# Editing an antibody against a DUF4242 domain-containing protein

Let's begin with the surface our antibody covers. The target, a DUF4242 domain-containing protein, presents two helices and the loops beside them. The helices carry a mixture of acidic and basic side chains, while the loops offer hydrophobic groups and exposed backbone.

Here is the target: MPRYIVERTFPDGLAIPVNDEGAAVCMRVADTNGELGVTWIHSYVSEDKKRTYCVYDGPNPEALRCLADRNGLPIDRITRVTVLDPYFFK

And here is the starting antibody Fv: VH: QVQLVQSGAEVKKPGASVKVSCKASGYTSTYASIHWVRQAPGQGLEWMGEILLRRGYTNYNEKFNTRVTMTRDTSTSTVYMELSSLRSEDTAVYYCVLIAHRNLIRLLDYWGQGTTVTVSS VL: DIQLTQSPSFLSASVGDRVTITCSASTSSRNLEWYQQKPGKAPKLLIYTVSILQSGVPSRFSGSGSGTEFTLTISSLQPEDFATYYCHQEYKLRYTFGQGTKLEIK

Numbering runs sequentially along each chain, with no antibody scheme. Every structure and binding outcome here comes from computation, and none from measurement.

At the start, heavy-chain CDR-H2 faces the target helix running from Glu62 to Asn71, and CDR-H3 reaches between the helices and loops. The light chain lies mainly along the other helix, from Glu21 to Leu36. We'll compare each variant with the parent sequence, meaning the best design so far.

## 1. Light-chain position 92

When light-chain lysine 92 to arginine is introduced into the parent sequence, predicted binding holds steady. Both side chains rest against target Glu35 from CDR-L3. One long, positive residue replaces another and finds no new partner, so we leave the edit behind.

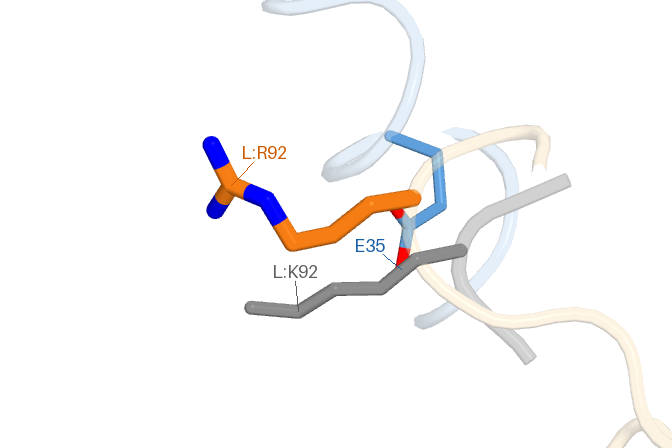
Light-chain lysine 92 to arginine beside target Glu35, with the old side chain gray, the new one orange and target residues blue. Dashes in these pictures mark polar contacts in a single prediction; the text follows the consensus of the predictions, so the two can differ.

## 2. Light-chain position 52

In the light-chain isoleucine 52 to histidine variant, predicted recognition of the target is about equal to the parent's. Isoleucine in CDR-L2 lies against target Glu21, and histidine adds a hydrogen bond to that contact. Perhaps the bond merely replaces one with water. We keep isoleucine.

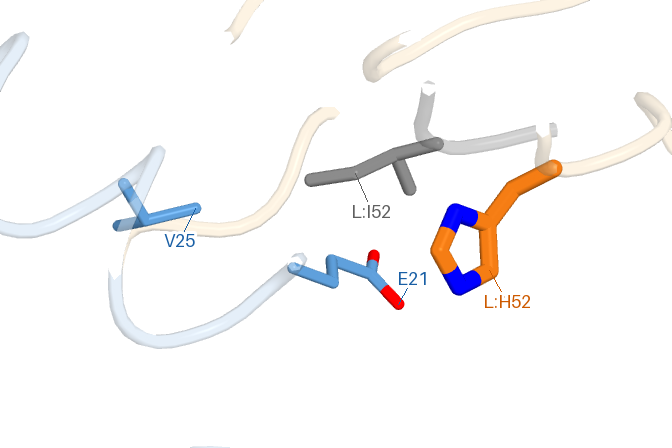
Light-chain isoleucine 52 to histidine, with target Glu21 and Val25.

## 3. Heavy-chain position 57

The heavy-chain tyrosine 57 to phenylalanine variant is no different from the parent in predicted binding. Either ring sits against target Cys66, so the hydroxyl seems dispensable in this background. Nearby, heavy-chain Arg55 loses its salt bridge to target Asp69 without evident cost. Tyrosine stays.

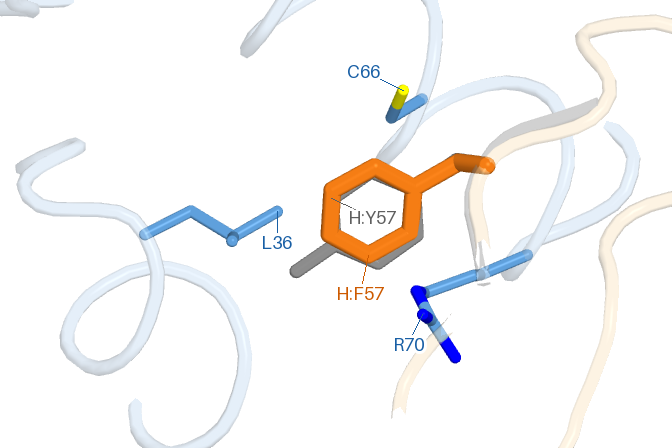
Heavy-chain tyrosine 57 to phenylalanine, with target Leu36, Cys66 and Arg70.

## 4. Heavy-chain position 105

I'd call heavy-chain isoleucine 105 to glutamine neutral for predicted binding. This CDR-H3 isoleucine only grazes target Pro17 and Val25. Glutamine brushes those two, plus target Ala15 and Arg28, but neither side chain settles firmly, which may be why the swap matters little. The parent is unchanged.

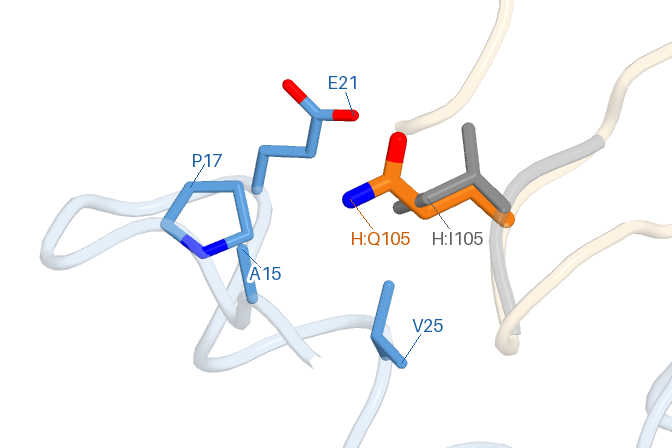
Heavy-chain isoleucine 105 to glutamine, with target Ala15, Pro17, Glu21 and Val25.

## 5. Heavy-chain position 54

When heavy-chain arginine 54 to tyrosine is introduced, predicted binding improves. We give up a salt bridge with target Asp69 and lay a ring against that residue instead.

The neighbors adjust too. Heavy-chain Tyr31 gains contact with target Leu73, and heavy-chain Tyr57 meets target Arg65 and hydrogen-bonds to Glu62. Heavy-chain Leu52 leaves target Cys66, and heavy-chain Arg55 loses its bridge to target Glu62. I infer that the ring seats this region better than a second arginine does. This variant becomes the parent sequence.

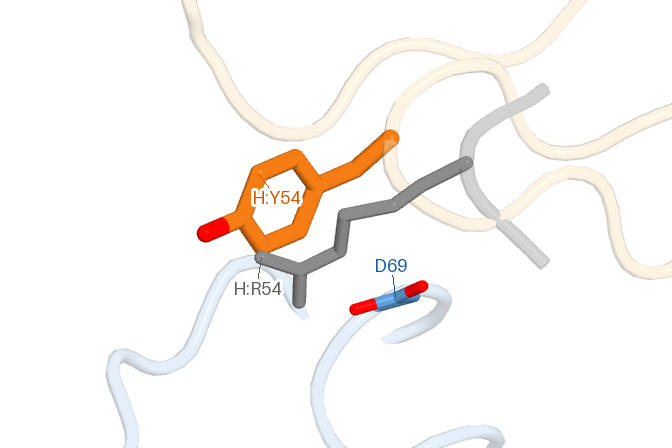
Heavy-chain arginine 54 to tyrosine, with target Asp69.

## 6. Heavy-chain positions 57, 104 and 105

In the variant combining heavy-chain tyrosine 57 to arginine, leucine 104 to isoleucine and isoleucine 105 to threonine, predicted recognition is far poorer than the parent's. No reliable bound arrangement emerges, so we can only ask what is disturbed.

In the parent, heavy-chain Tyr57 lies along the target's Glu62 helix, heavy-chain Leu104 nestles among target Ile16, Val25, Asn71 and Leu73, and heavy-chain Ile105 meets target Pro17 and Glu21. Any of these edits could be responsible, and we keep none.

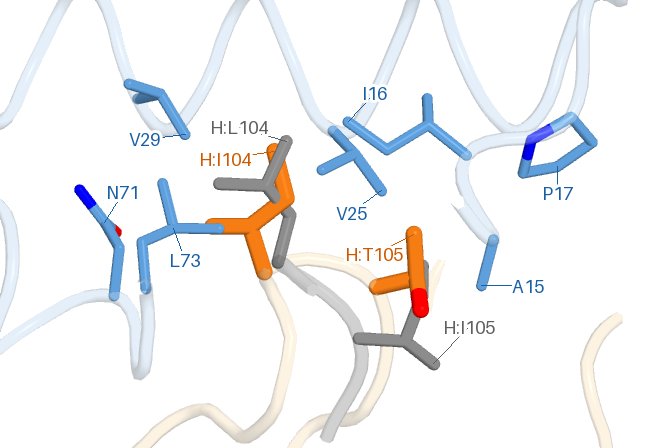
Heavy-chain leucine 104 to isoleucine and isoleucine 105 to threonine, with target residues including Ile16, Pro17, Val25 and Leu73.

## 7. Heavy-chain position 31

The heavy-chain tyrosine 31 to isoleucine variant is predicted to be a weaker binder than the parent. The CDR-H1 tyrosine covers target Gly72 and Leu73, whereas isoleucine touches Asp69 and Gly72 and misses Leu73. Heavy-chain Ile105 also slips off target Glu21. A short, branched side chain probably cannot cover this loop as a flat ring does, so tyrosine remains.

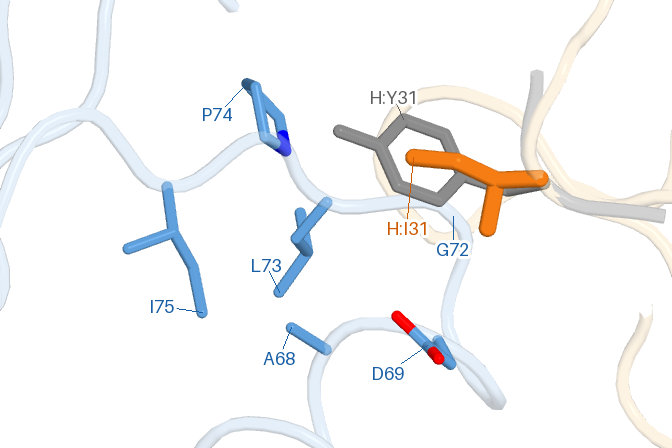
Heavy-chain tyrosine 31 to isoleucine, with target residues including Asp69, Gly72 and Leu73.

## 8. Heavy-chain position 105, light-chain positions 92 and 93

Now we combine heavy-chain isoleucine 105 to methionine, light-chain lysine 92 to arginine and light-chain leucine 93 to methionine. I'd call the set a winner for predicted binding.

Heavy-chain Met105 adds target Val25 to the Pro17 and Glu21 contacts, as suits a longer, flexible hydrophobic group. Where lysine simply rests on target Asp31 and Glu35, light-chain Arg92 forms a salt bridge to Glu35 and hydrogen bonds to the backbone of Asp31 and Gly34. Light-chain Met93 keeps leucine's partners, target Thr32, Glu35, Leu36 and Arg70.

Further salt bridges join light-chain Glu90 to target Arg28 and light-chain Arg94 to target Glu35, while heavy-chain Leu104 loses a backbone hydrogen bond to target Arg28. Remember that the arginine edit is neutral alone in the starting background. We can't apportion the credit, and all three edits enter the parent sequence.

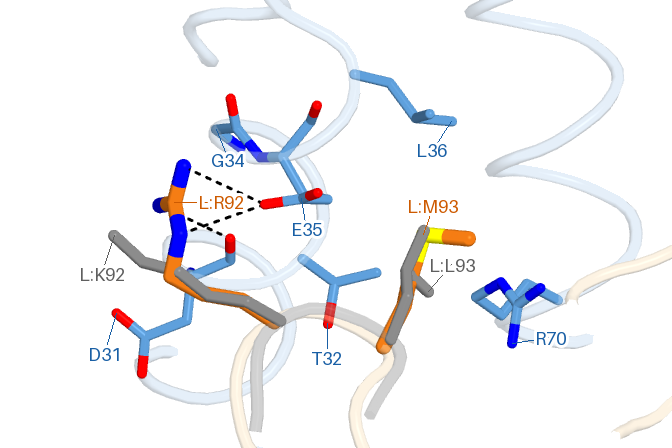
Light-chain leucine 93 to methionine and lysine 92 to arginine, with target Asp31, Thr32, Gly34, Glu35, Leu36 and Arg70.

## 9. Heavy-chain position 55

When heavy-chain arginine 55 to isoleucine is introduced, predicted binding declines sharply, leaving no trustworthy model of the complex. The parent's arginine lies against target Arg65 and Asp69, forming a salt bridge with the latter despite the like charge on the former. Isoleucine has neither its reach nor its charge, and either loss could matter. We keep arginine.

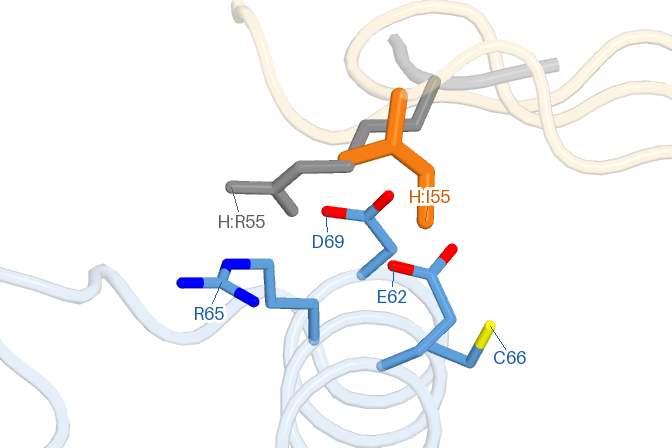
Heavy-chain arginine 55 to isoleucine, with target Glu62, Arg65, Cys66 and Asp69.

## 10. Heavy-chain position 52, light-chain positions 48 and 92

In the variant with heavy-chain leucine 52 to arginine, light-chain tyrosine 48 to arginine and light-chain arginine 92 to glycine, predicted recognition is much poorer than the parent's.

Heavy-chain Arg52 keeps leucine's contacts with target Asp69 and Arg70 and adds a salt bridge and hydrogen bond to Asp69, but puts positive charge beside Arg70. Heavy-chain Tyr54 and Arg55 both lose target Asp69. In the framework, light-chain Arg48 turns a glancing contact with target Glu21 into a salt bridge. Light-chain Gly92 forfeits arginine's polar network. The new bridges apparently cannot cover the losses, and we discard the set without a single culprit.

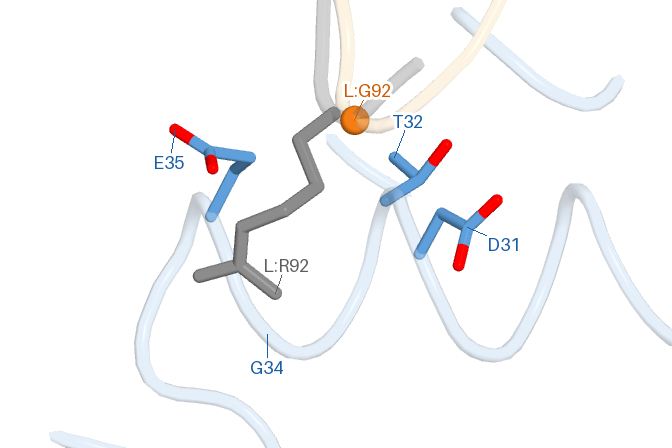
Light-chain arginine 92 to glycine, with target Asp31, Thr32, Gly34 and Glu35.

## 11. Heavy-chain position 31

The heavy-chain tyrosine 31 to glutamine variant is predicted to be a much weaker binder than the parent. Glutamine hydrogen-bonds to the backbone of target Ala68 and Leu73 but, like isoleucine, loses the ring's packing against Leu73. Some contacts form elsewhere, while heavy-chain Tyr54 leaves target Asp69 and heavy-chain Tyr57 loses its bond to target Glu62. Both replacements suggest that this loop favors broad aromatic contact. Tyrosine stays.

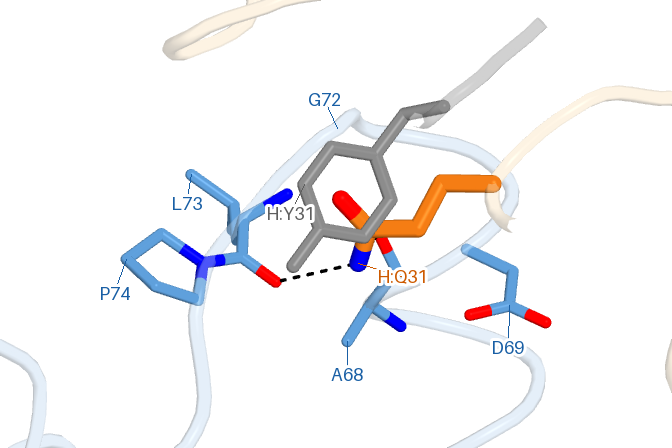
Heavy-chain tyrosine 31 to glutamine, with target residues including Ala68, Asp69, Gly72 and Leu73.

## 12. Heavy-chain position 57

I'd call heavy-chain tyrosine 57 to isoleucine a loser for predicted binding, by a wide margin. Tyrosine hydrogen-bonds to target Glu62 and rests on Cys66, while isoleucine merely skims Cys66. Light-chain Arg30 gains contacts, but heavy-chain Tyr31, Tyr54 and Met105 each lose one. Since phenylalanine is tolerated in the starting background, I suspect the ring's size and shape matter. We retain the parent.

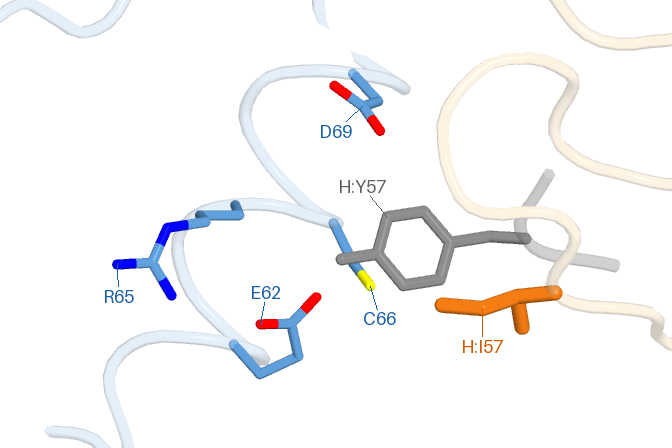
Heavy-chain tyrosine 57 to isoleucine, with target Glu62, Arg65, Cys66 and Asp69.

## 13. Heavy-chain position 57

When heavy-chain tyrosine 57 to glutamate is introduced, predicted binding declines steeply. Tyrosine's contacts with target Glu62 and Cys66 vanish, and glutamate finds no stable partner. Heavy-chain Leu52 and Arg55 also lose packing, against target Arg70 and Asp69 respectively. Again the ring is missing, and a negative charge near target Glu62 may add to the cost. We don't keep it.

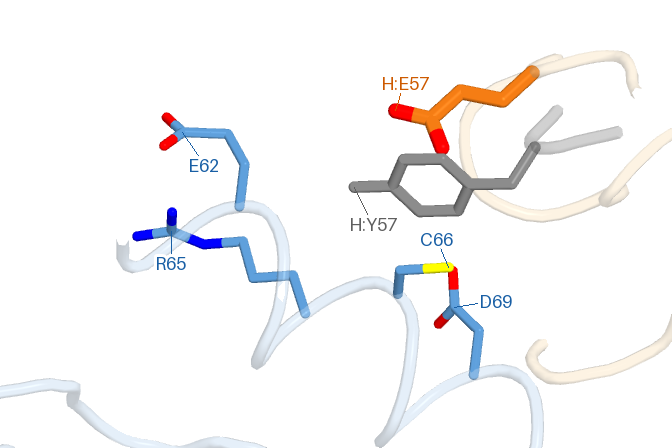
Heavy-chain tyrosine 57 to glutamate, with target Glu62, Arg65, Cys66 and Asp69.

## 14. Heavy-chain position 101

In the heavy-chain histidine 101 to threonine variant, predicted recognition is improved over the parent's. This CDR-H3 histidine touches target Arg28 and Asn71, whereas threonine sits against Asn71 and Gly72. A compact side chain may fit better where the target helix turns into a loop, although so modest a contact change doesn't fully explain the gain. This is our new parent sequence.

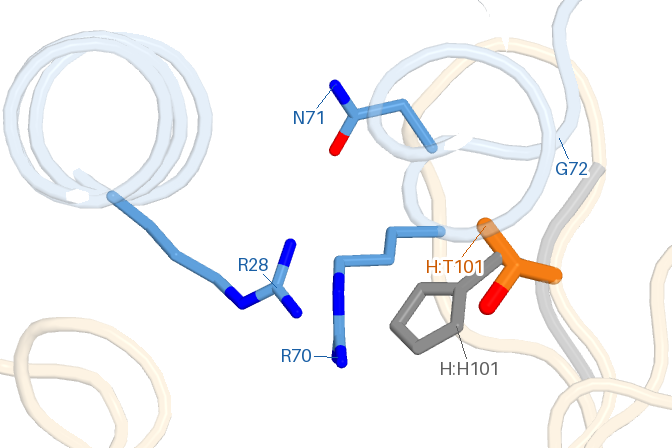
Heavy-chain histidine 101 to threonine, with target Arg28, Arg70, Asn71 and Gly72.

## 15. Heavy-chain position 55, light-chain positions 49 and 92

The variant carrying heavy-chain arginine 55 to aspartate, light-chain threonine 49 to arginine and light-chain arginine 92 to histidine is predicted to bind far more weakly than the parent. Its placement on the target is uncertain.

The edits reverse the charge facing target Asp69, add bulk where threonine scarcely reaches target Glu21 and Ala24, and remove the arginine paired with target Glu35. Losing heavy-chain Arg55 could suffice, given variant 9, but we can't separate the effects. None goes forward.

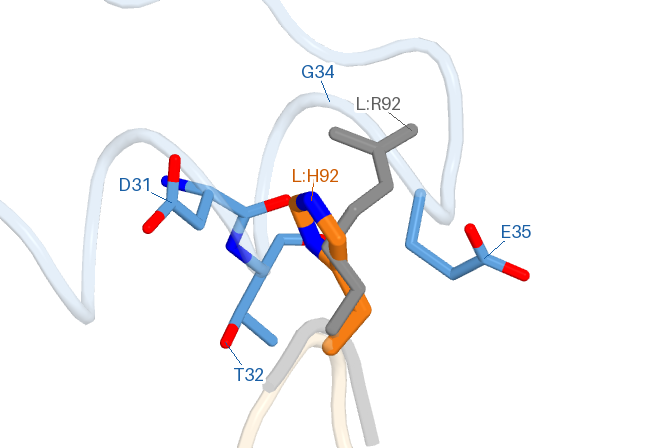
Light-chain arginine 92 to histidine, with the variant laid onto the earlier design's pose beside target Asp31, Thr32, Gly34 and Glu35.

## 16. Heavy-chain position 101

I'd call heavy-chain threonine 101 to glutamate a loser for predicted binding. Threonine's contacts with target Asn71 and Gly72 disappear, and glutamate makes no lasting contact of its own. Alongside the histidine result, this suggests a preference for something small and uncharged. Threonine remains.

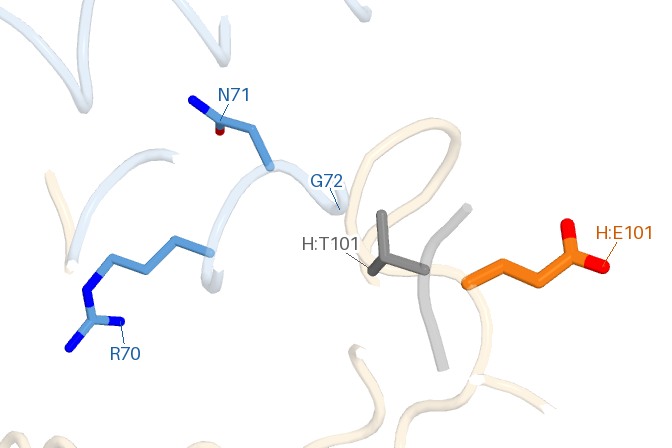
Heavy-chain threonine 101 to glutamate, with target Arg70, Asn71 and Gly72.

## 17. Heavy-chain positions 54 and 104, light-chain position 90

When heavy-chain tyrosine 54 to tryptophan, heavy-chain leucine 104 to isoleucine and light-chain glutamate 90 to aspartate are introduced together, predicted binding declines sharply.

Tryptophan still rests on target Asp69. Isoleucine keeps most of leucine's contacts and adds target Cys26 and Val29. The shorter aspartate, however, loses the salt bridge to target Arg28, and light-chain Arg92 loses its hydrogen bonds to the backbone of target Asp31 and Gly34. I suspect that disrupted light-chain network, but no edit is isolated. We keep the parent.

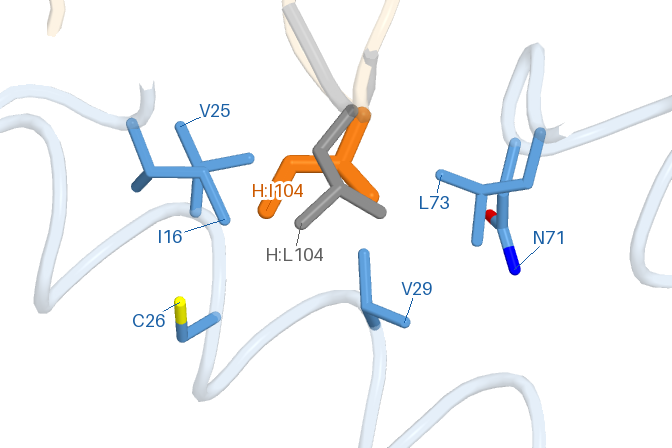
Heavy-chain leucine 104 to isoleucine, with target Ile16, Val25, Cys26, Val29, Asn71 and Leu73.

## 18. Heavy-chain position 54

In the heavy-chain tyrosine 54 to aspartate variant, predicted recognition is far poorer than the parent's. A ring lying against target Asp69 gives way to a like charge beside it. Heavy-chain Arg55 loses its backbone hydrogen bond to that residue, and heavy-chain Tyr57 loses contact with it too. Repulsion and lost packing are the likely causes, and tyrosine stays.

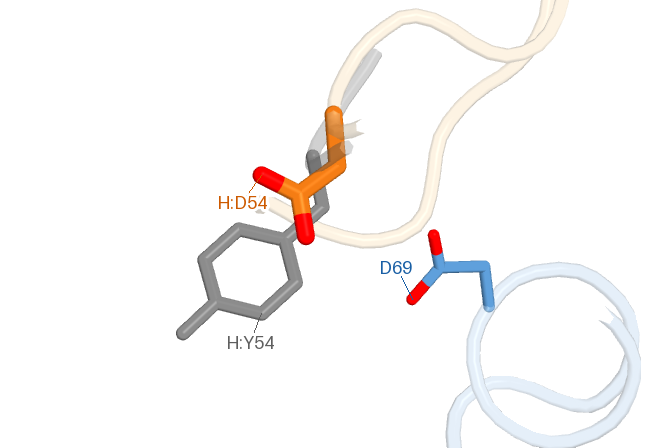
Heavy-chain tyrosine 54 to aspartate, with target Asp69.

## What this target wants

The best design overall is variant 14, with a confidently modelled interface and much stronger predicted binding than the start. It carries heavy-chain Tyr54, Thr101 and Met105, and light-chain Arg92 and Met93.

Here is its sequence: VH: QVQLVQSGAEVKKPGASVKVSCKASGYTSTYASIHWVRQAPGQGLEWMGEILLYRGYTNYNEKFNTRVTMTRDTSTSTVYMELSSLRSEDTAVYYCVLIATRNLMRLLDYWGQGTTVTVSS VL: DIQLTQSPSFLSASVGDRVTITCSASTSSRNLEWYQQKPGKAPKLLIYTVSILQSGVPSRFSGSGSGTEFTLTISSLQPEDFATYYCHQEYRMRYTFGQGTKLEIK

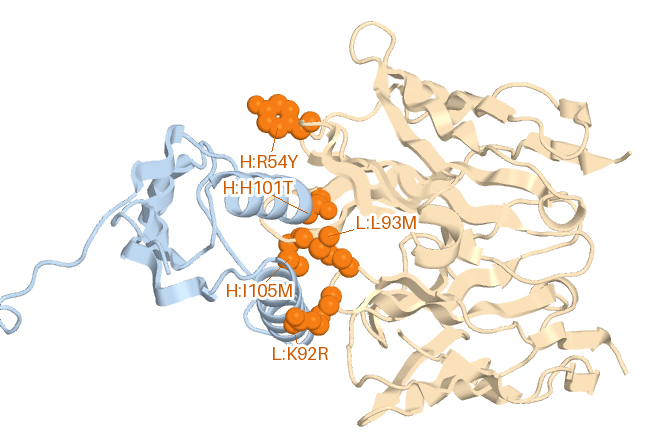
The whole final complex, with the target pale blue, the binder pale orange and the side chains that differ from the start as orange spheres.

The clearest preferences lie in the heavy chain, around target Glu62 to Leu73. There, the predictions favor aromatic rings at heavy-chain positions 31, 54 and 57, arginine at 55 facing target Asp69, and compact threonine at 101. Heavy-chain Glu50 pairs with target Arg70, and heavy-chain Leu104 fills a largely hydrophobic patch, although neither is tested alone.

Along the other helix, the predictions favor heavy-chain Met105 with light-chain Arg92 and Met93 as a set. The methionines supply flexible packing, the arginine engages target Glu35 and nearby backbone, and light-chain Glu90 reaches target Arg28.

They disfavor acids at heavy-chain positions 54, 57 and 101, and isoleucine in place of heavy-chain Tyr31, Arg55 or Tyr57. An extra hydrogen bond or salt bridge is no guarantee of a gain: on this surface, the predictions favor preserving the rings' packing and the contacts around them.